# Substitutions in a minibinder against a SnoaL-like domain-containing protein

The target is a SnoaL-like domain-containing protein from leotiomyceta.

Target sequence: MATAETVDLGPVHPPKEDSITALEQILPELKKALVHLRHDYNKHEPEYFAAAEHLSDQDLVGFSADDFEAVRVATSAYGIHLFGKLRIPALPDPSGPSYIHFRVFIGGGDEPPKLHSIHTEEREDSSGGKTYRAIFTKNDELEWFDT

Starting binder sequence: SMSPAERAAAVARIRVKIAAYISLMKRLKALEARGGPEGEIEDVRRQMRALERQFAALPLGKEFFDLHRSWRGQ

The predicted pose of the binder on its target:
């Protein structure tokens, strides 16, 4: 099992050729997963996708590999995890919510890359309140996430 | 020429060694960040070089270690 403690998590940088290729291979799966994720959360926890509540499904997933802006590569005994930062073009203000963070697993050999998860964040603030989001800003850096 | 069971055992052995290598890399990074001690830094580097030689000598070891190393450069 890969955890932050058992992996070597690399620095944030713009994606290189291998990471772009991996995203291109899972892009249809990522789009389907994002639409389903918003639908499921909007049933009972609509705060996570509040920043995108006005977008059609088509606009929500209107991104391409050109919108892949940053990556971190984590190596483990079992394979490679990519953590990626992807812009949503229909959300035009990068200082506000306009990005998703996603995670891809690469087991090597002939195995294709596999979408692992799309990040949903619950964070406790200093006053004991909670914030919930799945849409991040340009200034939110990629961090290790399990889900 | 390997049976499926022999291949699985070889892969499992290699993964244990890759996990050890990752642990050494993380320890090395931590030691270097705080400036030593130099004796511990050299011990960790020596262990990493020993593992690198083991990967080169083991069935499938070079293949798996090269994958790990190539993605580190990405």
């Amino acid at each position: 099992m890969a955890t932050a403690e058992t992996v070597d998590l690399g620095p944030v940088h713009p994606p290189k050729e291998d990471s772009i290729t991996a995203l291109e291979q899972i892009l249809p799966e990522l789009k389907k997963a994002l639409v389903h994720l918003r639908h499921d959360y909007n049933k009972h926890e609509p705060e996570y996708f509040a920043a995108a509540e006005h977008l059609s499904d088509q606009d929500l997933v209107g991104f391409s590999a050109d919108d892949f802006e940053a990556v971190r590569v984590a190596t483990s005994a079992y394979g490679i995890h990519l953590f990626g930062k992807l812009r949503i073009p229909a959300l035009p203000d990068p200082s506000g919510p306009s990005y998703i963070h996603f995670r891809v697993f690469i087991g090597g050999g002939d195995e294709p890359p596999k979408l692992h998860s799309i990040h949903t964040e619950e964070r406790e603030d200093s006053s004991g309140g909670k914030t919930y989001r799945a849409i991040f800003t340009k200034n939110d850096e990629l961090e290790w996430f399990d889900t | 020429s390997m049976s499926p069971a022999e291949r699985a055992a070889a892969v499992a052995r290699i993964r244990v060694k890759i996990a050890a290598y990752i642990s050494l890399m993380k320890r090395l990074k931590a030691l270097e960040a705080r400036g030593g001690p130099e004796g511990e830094i050299e011990d960790v580097r020596r262990q990493m070089r020993a593992l690198e030689r083991q990967f080169a000598a083991l069935p499938l070891g070079k293949e798996f270690f090269d994958l790990h190393r190539s993605w580190r450069g990405q």

All structures and effects on binding described here are computed predictions, not measurements.

## W71E

Binder W71, in helix 3, rests against target D18, S19, V73, I80, L82 and I106. What happens when it becomes glutamate?

Result: The predicted effect is strongly negative, and no reliable bound arrangement emerges. A short, charged side chain probably cannot replace a broad ring on this largely hydrophobic patch.

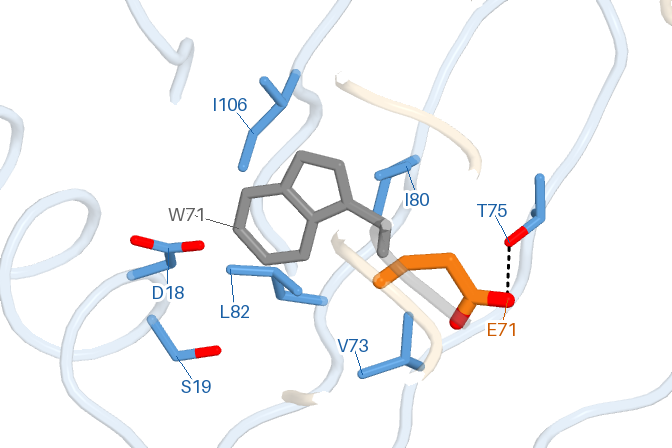
W71E, with the old side chain in gray, the new one in orange and target residues, including V73, I80, L82 and I106, in blue. Dashes in these pictures mark polar contacts in a single prediction; the text goes by what most predictions agree on, which may be fewer bonds.

## I22N

In binder helix 1, I22 lies against target V7, D8 and S76. How does asparagine fare here?

Result: The modelled interaction gets weaker, and the binder's placement becomes uncertain. A polar amide likely suits target V7 less well than a hydrocarbon does.

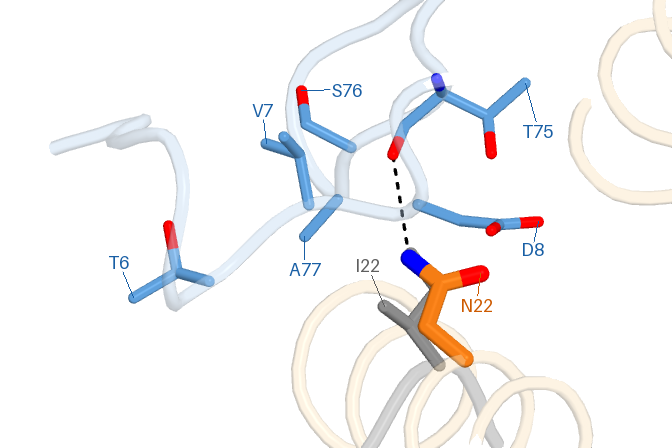
I22N beside target V7, D8 and S76.

## G73N

Binder G73 ends helix 3 and hydrogen-bonds through its backbone to target K16. What does asparagine do in its place?

Result: The predicted effect is neutral, so the parent sequence stays. N73 only grazes target H13 and K16, which suggests that the lost bond matters little.

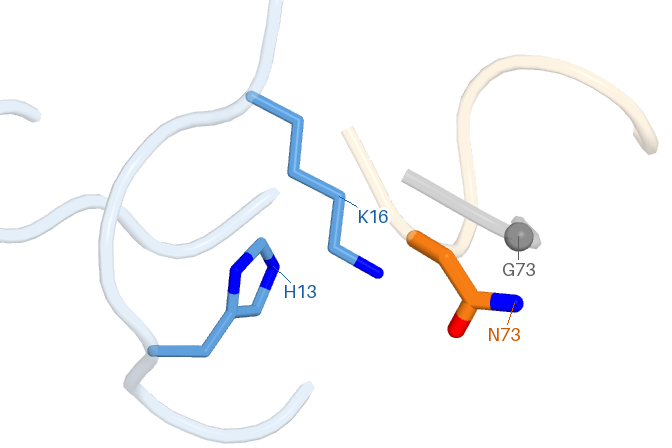
G73N near target H13 and K16.

## K26L, G73A and Q74D

Binder K26, in helix 1, hydrogen-bonds to the backbone of target A4, E5 and V7. Binder G73 bonds to target K16, and the terminal Q74 to target H13 and D18. What if they become leucine, alanine and aspartate?

Result: Together they weaken the modelled interaction, leaving no dependable pose. Leucine cannot make lysine's side-chain hydrogen bonds, and aspartate may repel target D18, but their effects cannot be separated.

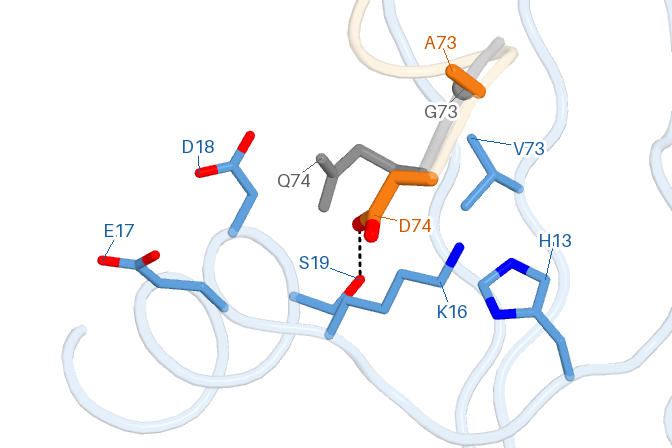
Q74D and G73A with target H13, K16 and D18.

## R15P, H68Y and R72M

R15 in binder helix 1 leans on target A77 and Y78. In helix 3, H68 touches target T75 and R72 forms a salt bridge with target D8. How do proline, tyrosine and methionine compare?

Result: The predicted effect is negative, and the variant cannot be placed with confidence. Proline may distort the helix and methionine cannot keep the salt bridge, though no substitution is tested alone.

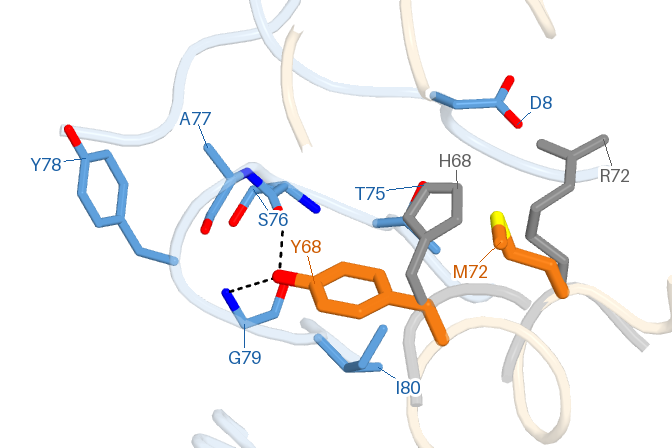
H68Y and R72M near target D8, T75 and S76.

## W71V

Binder W71 covers target strand residues V73, I80, L82 and I106. What follows from substituting valine, which is also hydrophobic?

Result: The modelled interaction gets much weaker, with no trustworthy pose. Valine is presumably too small to span the patch.

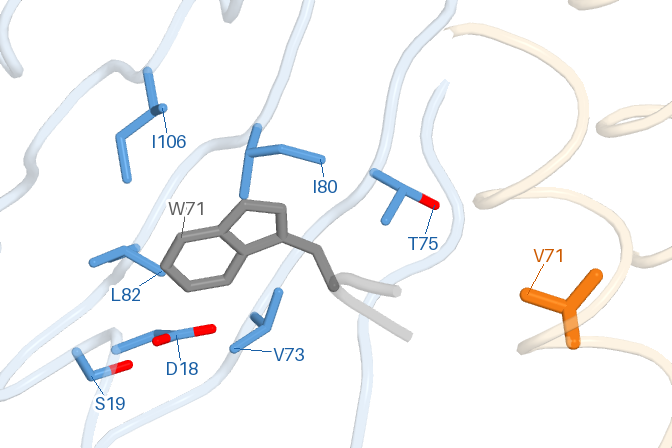
W71V laid onto the earlier design's pose, among target V73, I80, L82 and I106.

## L67F

L67, one turn from W71 in binder helix 3, touches target G108. What is the effect of phenylalanine?

Result: The predicted effect is strongly positive, and this variant becomes the parent sequence. F67 reaches target I80, I106 and G107 as well as G108, so its ring probably extends the hydrophobic surface buried by binder W71. Elsewhere, binder R15 gains a hydrogen bond to the backbone of target A77, and binder K26 settles against target V7 and D8.

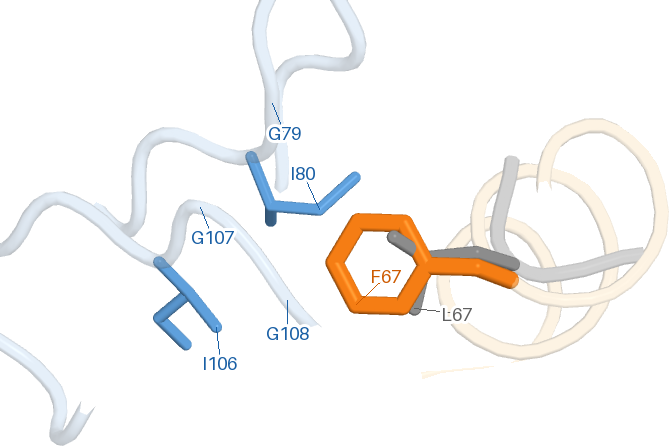
L67F with target I80, I106, G107 and G108.

## W71M

With F67 beside it, binder W71 still spans the target patch from D18 and S19 to I106. How does a long, flexible methionine do?

Result: A much weaker modelled interaction follows. M71 retains only target D18 and I80, suggesting that the patch needs the ring's breadth. Binder R72 now touches target T75, and binder Q74 trades its backbone bond to target H13 for bonds to K16 and S19.

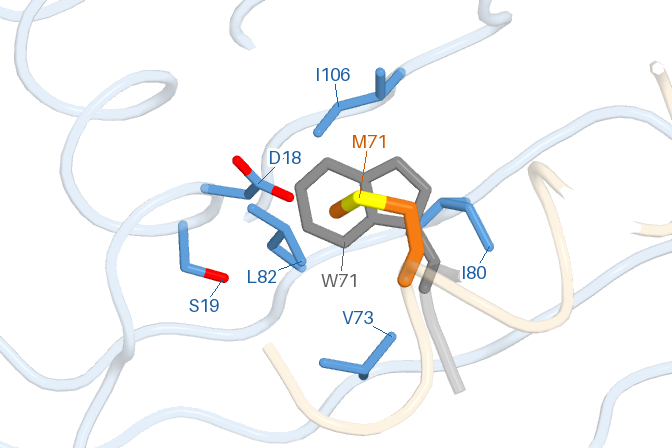
W71M among target D18, V73, I80, L82 and I106.

## M25T

M25, in binder helix 1, sits against target D8. What happens with the smaller, polar threonine?

Result: The modelled interaction gets stronger, and M25T joins the parent sequence. T25 hardly reaches target D8, while binder H68 exchanges a bond to the backbone of target S76 for contact with T75. These shifts do not clearly explain the gain.

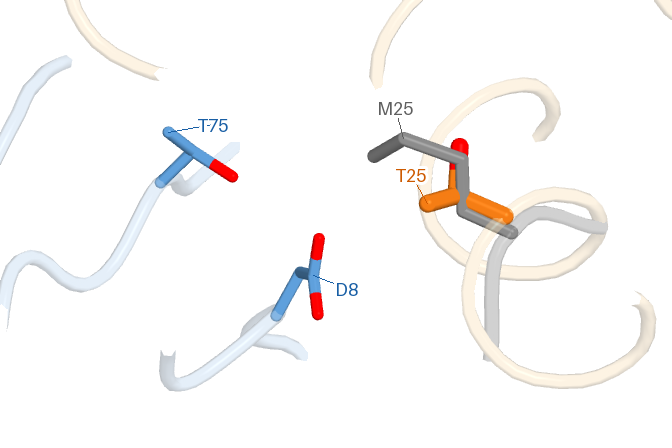
M25T near target D8 and T75.

## I18V, I22M and K29L

Along binder helix 1, I18 touches target A77, I22 meets target V7, D8 and S76, and K29 pairs with the charge of target D8. What if valine, methionine and leucine replace them?

Result: The predicted effect is strongly negative, and the bound arrangement is unresolved. Losing the salt bridge or reshaping the hydrophobic face could each contribute.

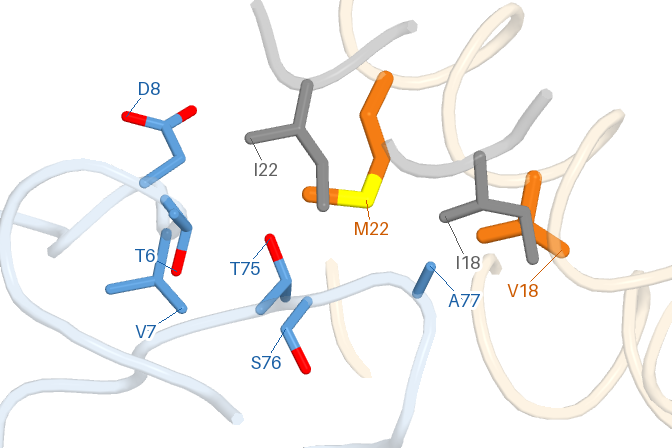
I22M and I18V beside target V7, D8, S76 and A77.

## I18L

Binder I18 rests on A77 in a target loop. How does its isomer leucine compare?

Result: The modelled interaction is about the same, and the parent sequence is kept. L18 also touches target A77, which appears to accept either shape.

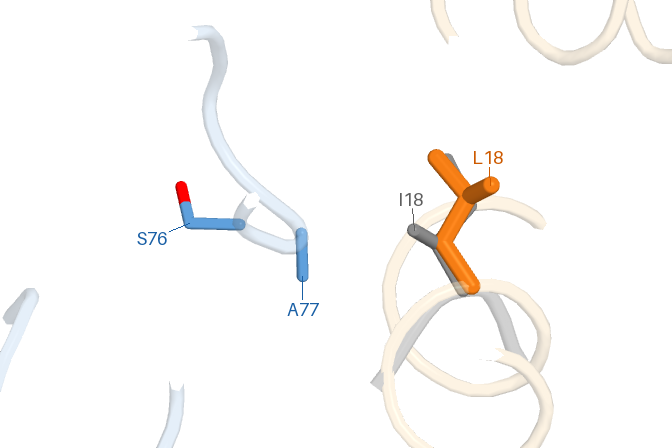
I18L next to target S76 and A77.

## Q74V

Binder Q74 bonds through its backbone to target H13, while its side chain lies on target D18 and bonds to that residue's backbone. What does valine do here?

Result: This substitution makes the modelled interaction much weaker. V74 keeps the bond to target H13 and still touches D18, but has no amide to bond with it. That missing hydrogen bond is the likely cause.

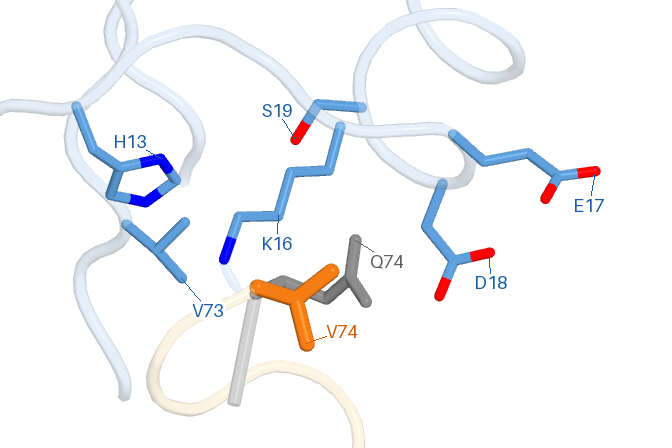
Q74V with target H13 and D18.

## I18L, S23Q and F64M

Binder I18 touches target A77, whereas S23 in binder helix 1 and F64 in helix 3 make no lasting target contact. What comes of leucine, glutamine and methionine together?

Result: The predicted effect is positive, and all three enter the parent sequence. Q23 hydrogen-bonds to the backbone of target E5, L18 stays on target A77, and M64 finds no steady partner. Binder R15 loses its bond to target A77. Glutamine's longer reach is a plausible reason, since I18L alone is neutral, but its share cannot be separated from that of F64M.

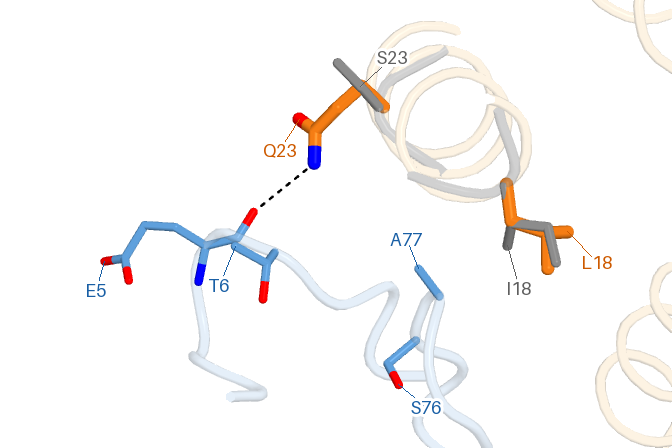
I18L and S23Q near target E5 and A77.

## R15F, T25R and F67V

Binder R15 contacts target A77 and Y78, binder T25 brushes target D8, and binder F67 covers target I80 and I106 through G108. How do phenylalanine, arginine and valine fare in their places?

Result: The modelled interaction weakens greatly. F15 keeps the same partners and R25 gains a salt bridge with target D8, but V67 makes no stable contact and binder W71 loses target V73. Hydrogen bonds also shift at binder H68 and Q74. Removing the ring at 67 is a likely cause, although this variant does not isolate it.

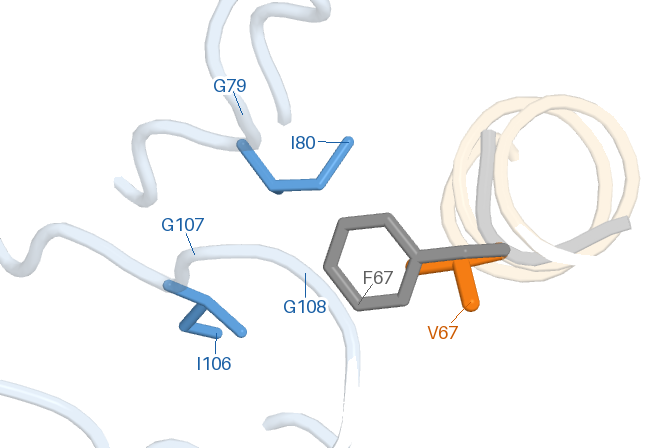
F67V with target I80, I106, G107 and G108.

## L18D

Binder L18 lies against target A77. What happens when it becomes aspartate?

Result: The predicted effect is strongly negative, with no convincing placement of the binder. Since isoleucine and leucine perform alike here, the likely problem is a charge on a nonpolar contact.

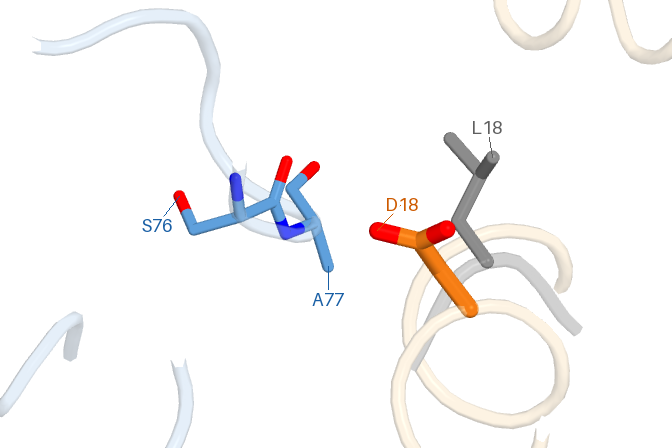
L18D beside target S76 and A77.

## R15L, F67N and W71K

Binder R15 meets target A77 and Y78, while binder F67 and W71 share the surface around target I80 and I106. What do leucine, asparagine and lysine do?

Result: The modelled interaction gets far weaker, and the pose is uncertain. Polar replacements for both rings probably leave the hydrophobic patch poorly covered, though individual contributions are unknown.

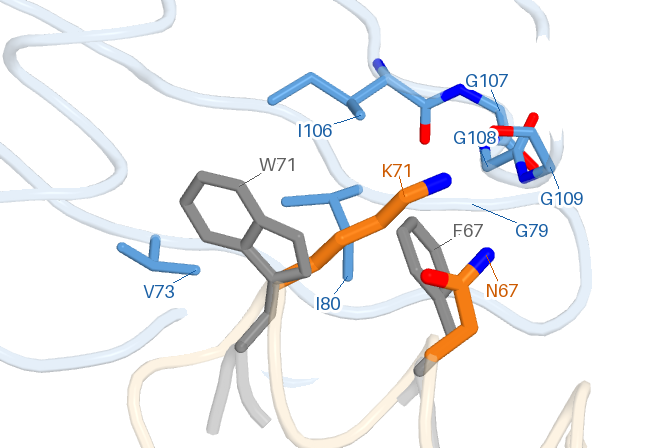
W71K and F67N laid onto the earlier design's pose, near target V73, I80 and I106.

## A20E

A20, in binder helix 1, has no persistent contact with the target. What is the effect of glutamate?

Result: The modelled interaction is essentially unchanged, and the substitution is not carried forward. E20 also stays clear of the target, which probably explains the tolerance. Binder G73 loses its bond to target K16, again at little apparent cost.

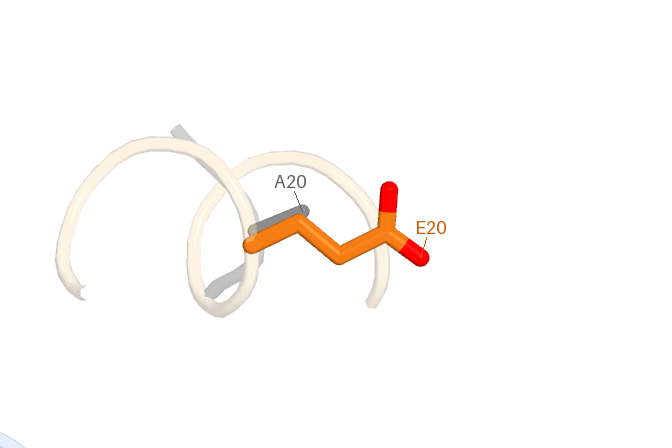
A20E, with no target residue close enough to be drawn.

## L67F, M25T, I18L, S23Q and F64M combined

The best design carries these five substitutions. Its modelled interaction is much stronger than that of the starting binder, and its interface is predicted with confidence.

Final binder sequence: SMSPAERAAAVARIRVKLAAYIQLTKRLKALEARGGPEGEIEDVRRQMRALERQFAALPLGKEMFDFHRSWRGQ

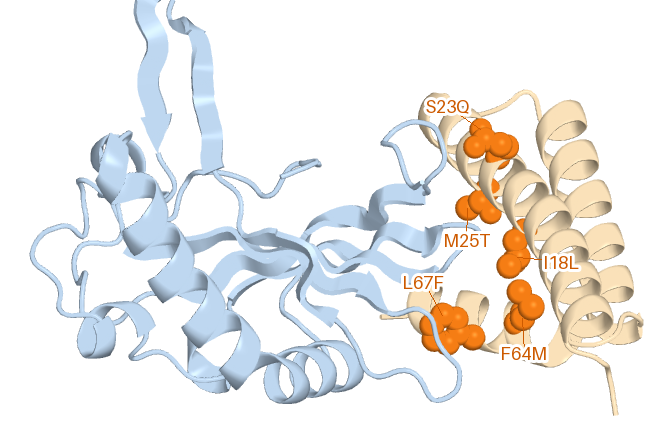
The whole final complex, with the target pale blue, the binder pale orange and side chains that differ from the start as orange spheres.

## What does this target want from a binder?

The predictions favor large aromatic side chains on binder helix 3, with F67 and W71 covering the patch around target I80 and I106. They also favor glutamine at binder position 74, whose amide reaches the backbone of target D18.

On binder helix 1, they favor leucine or isoleucine at 18 against target A77, isoleucine at 22 against target V7, and threonine over methionine at 25. Binder Q23 and K26 hydrogen-bond to the target's N-terminal loop, and binder K29 pairs with target D8, although these positions change only in combined variants.

The predictions argue against smaller or charged replacements for binder W71, aspartate at 18, asparagine at 22 and valine at 74. Both variants that remove the F67 ring, alongside other changes, are also predicted to bind much more weakly.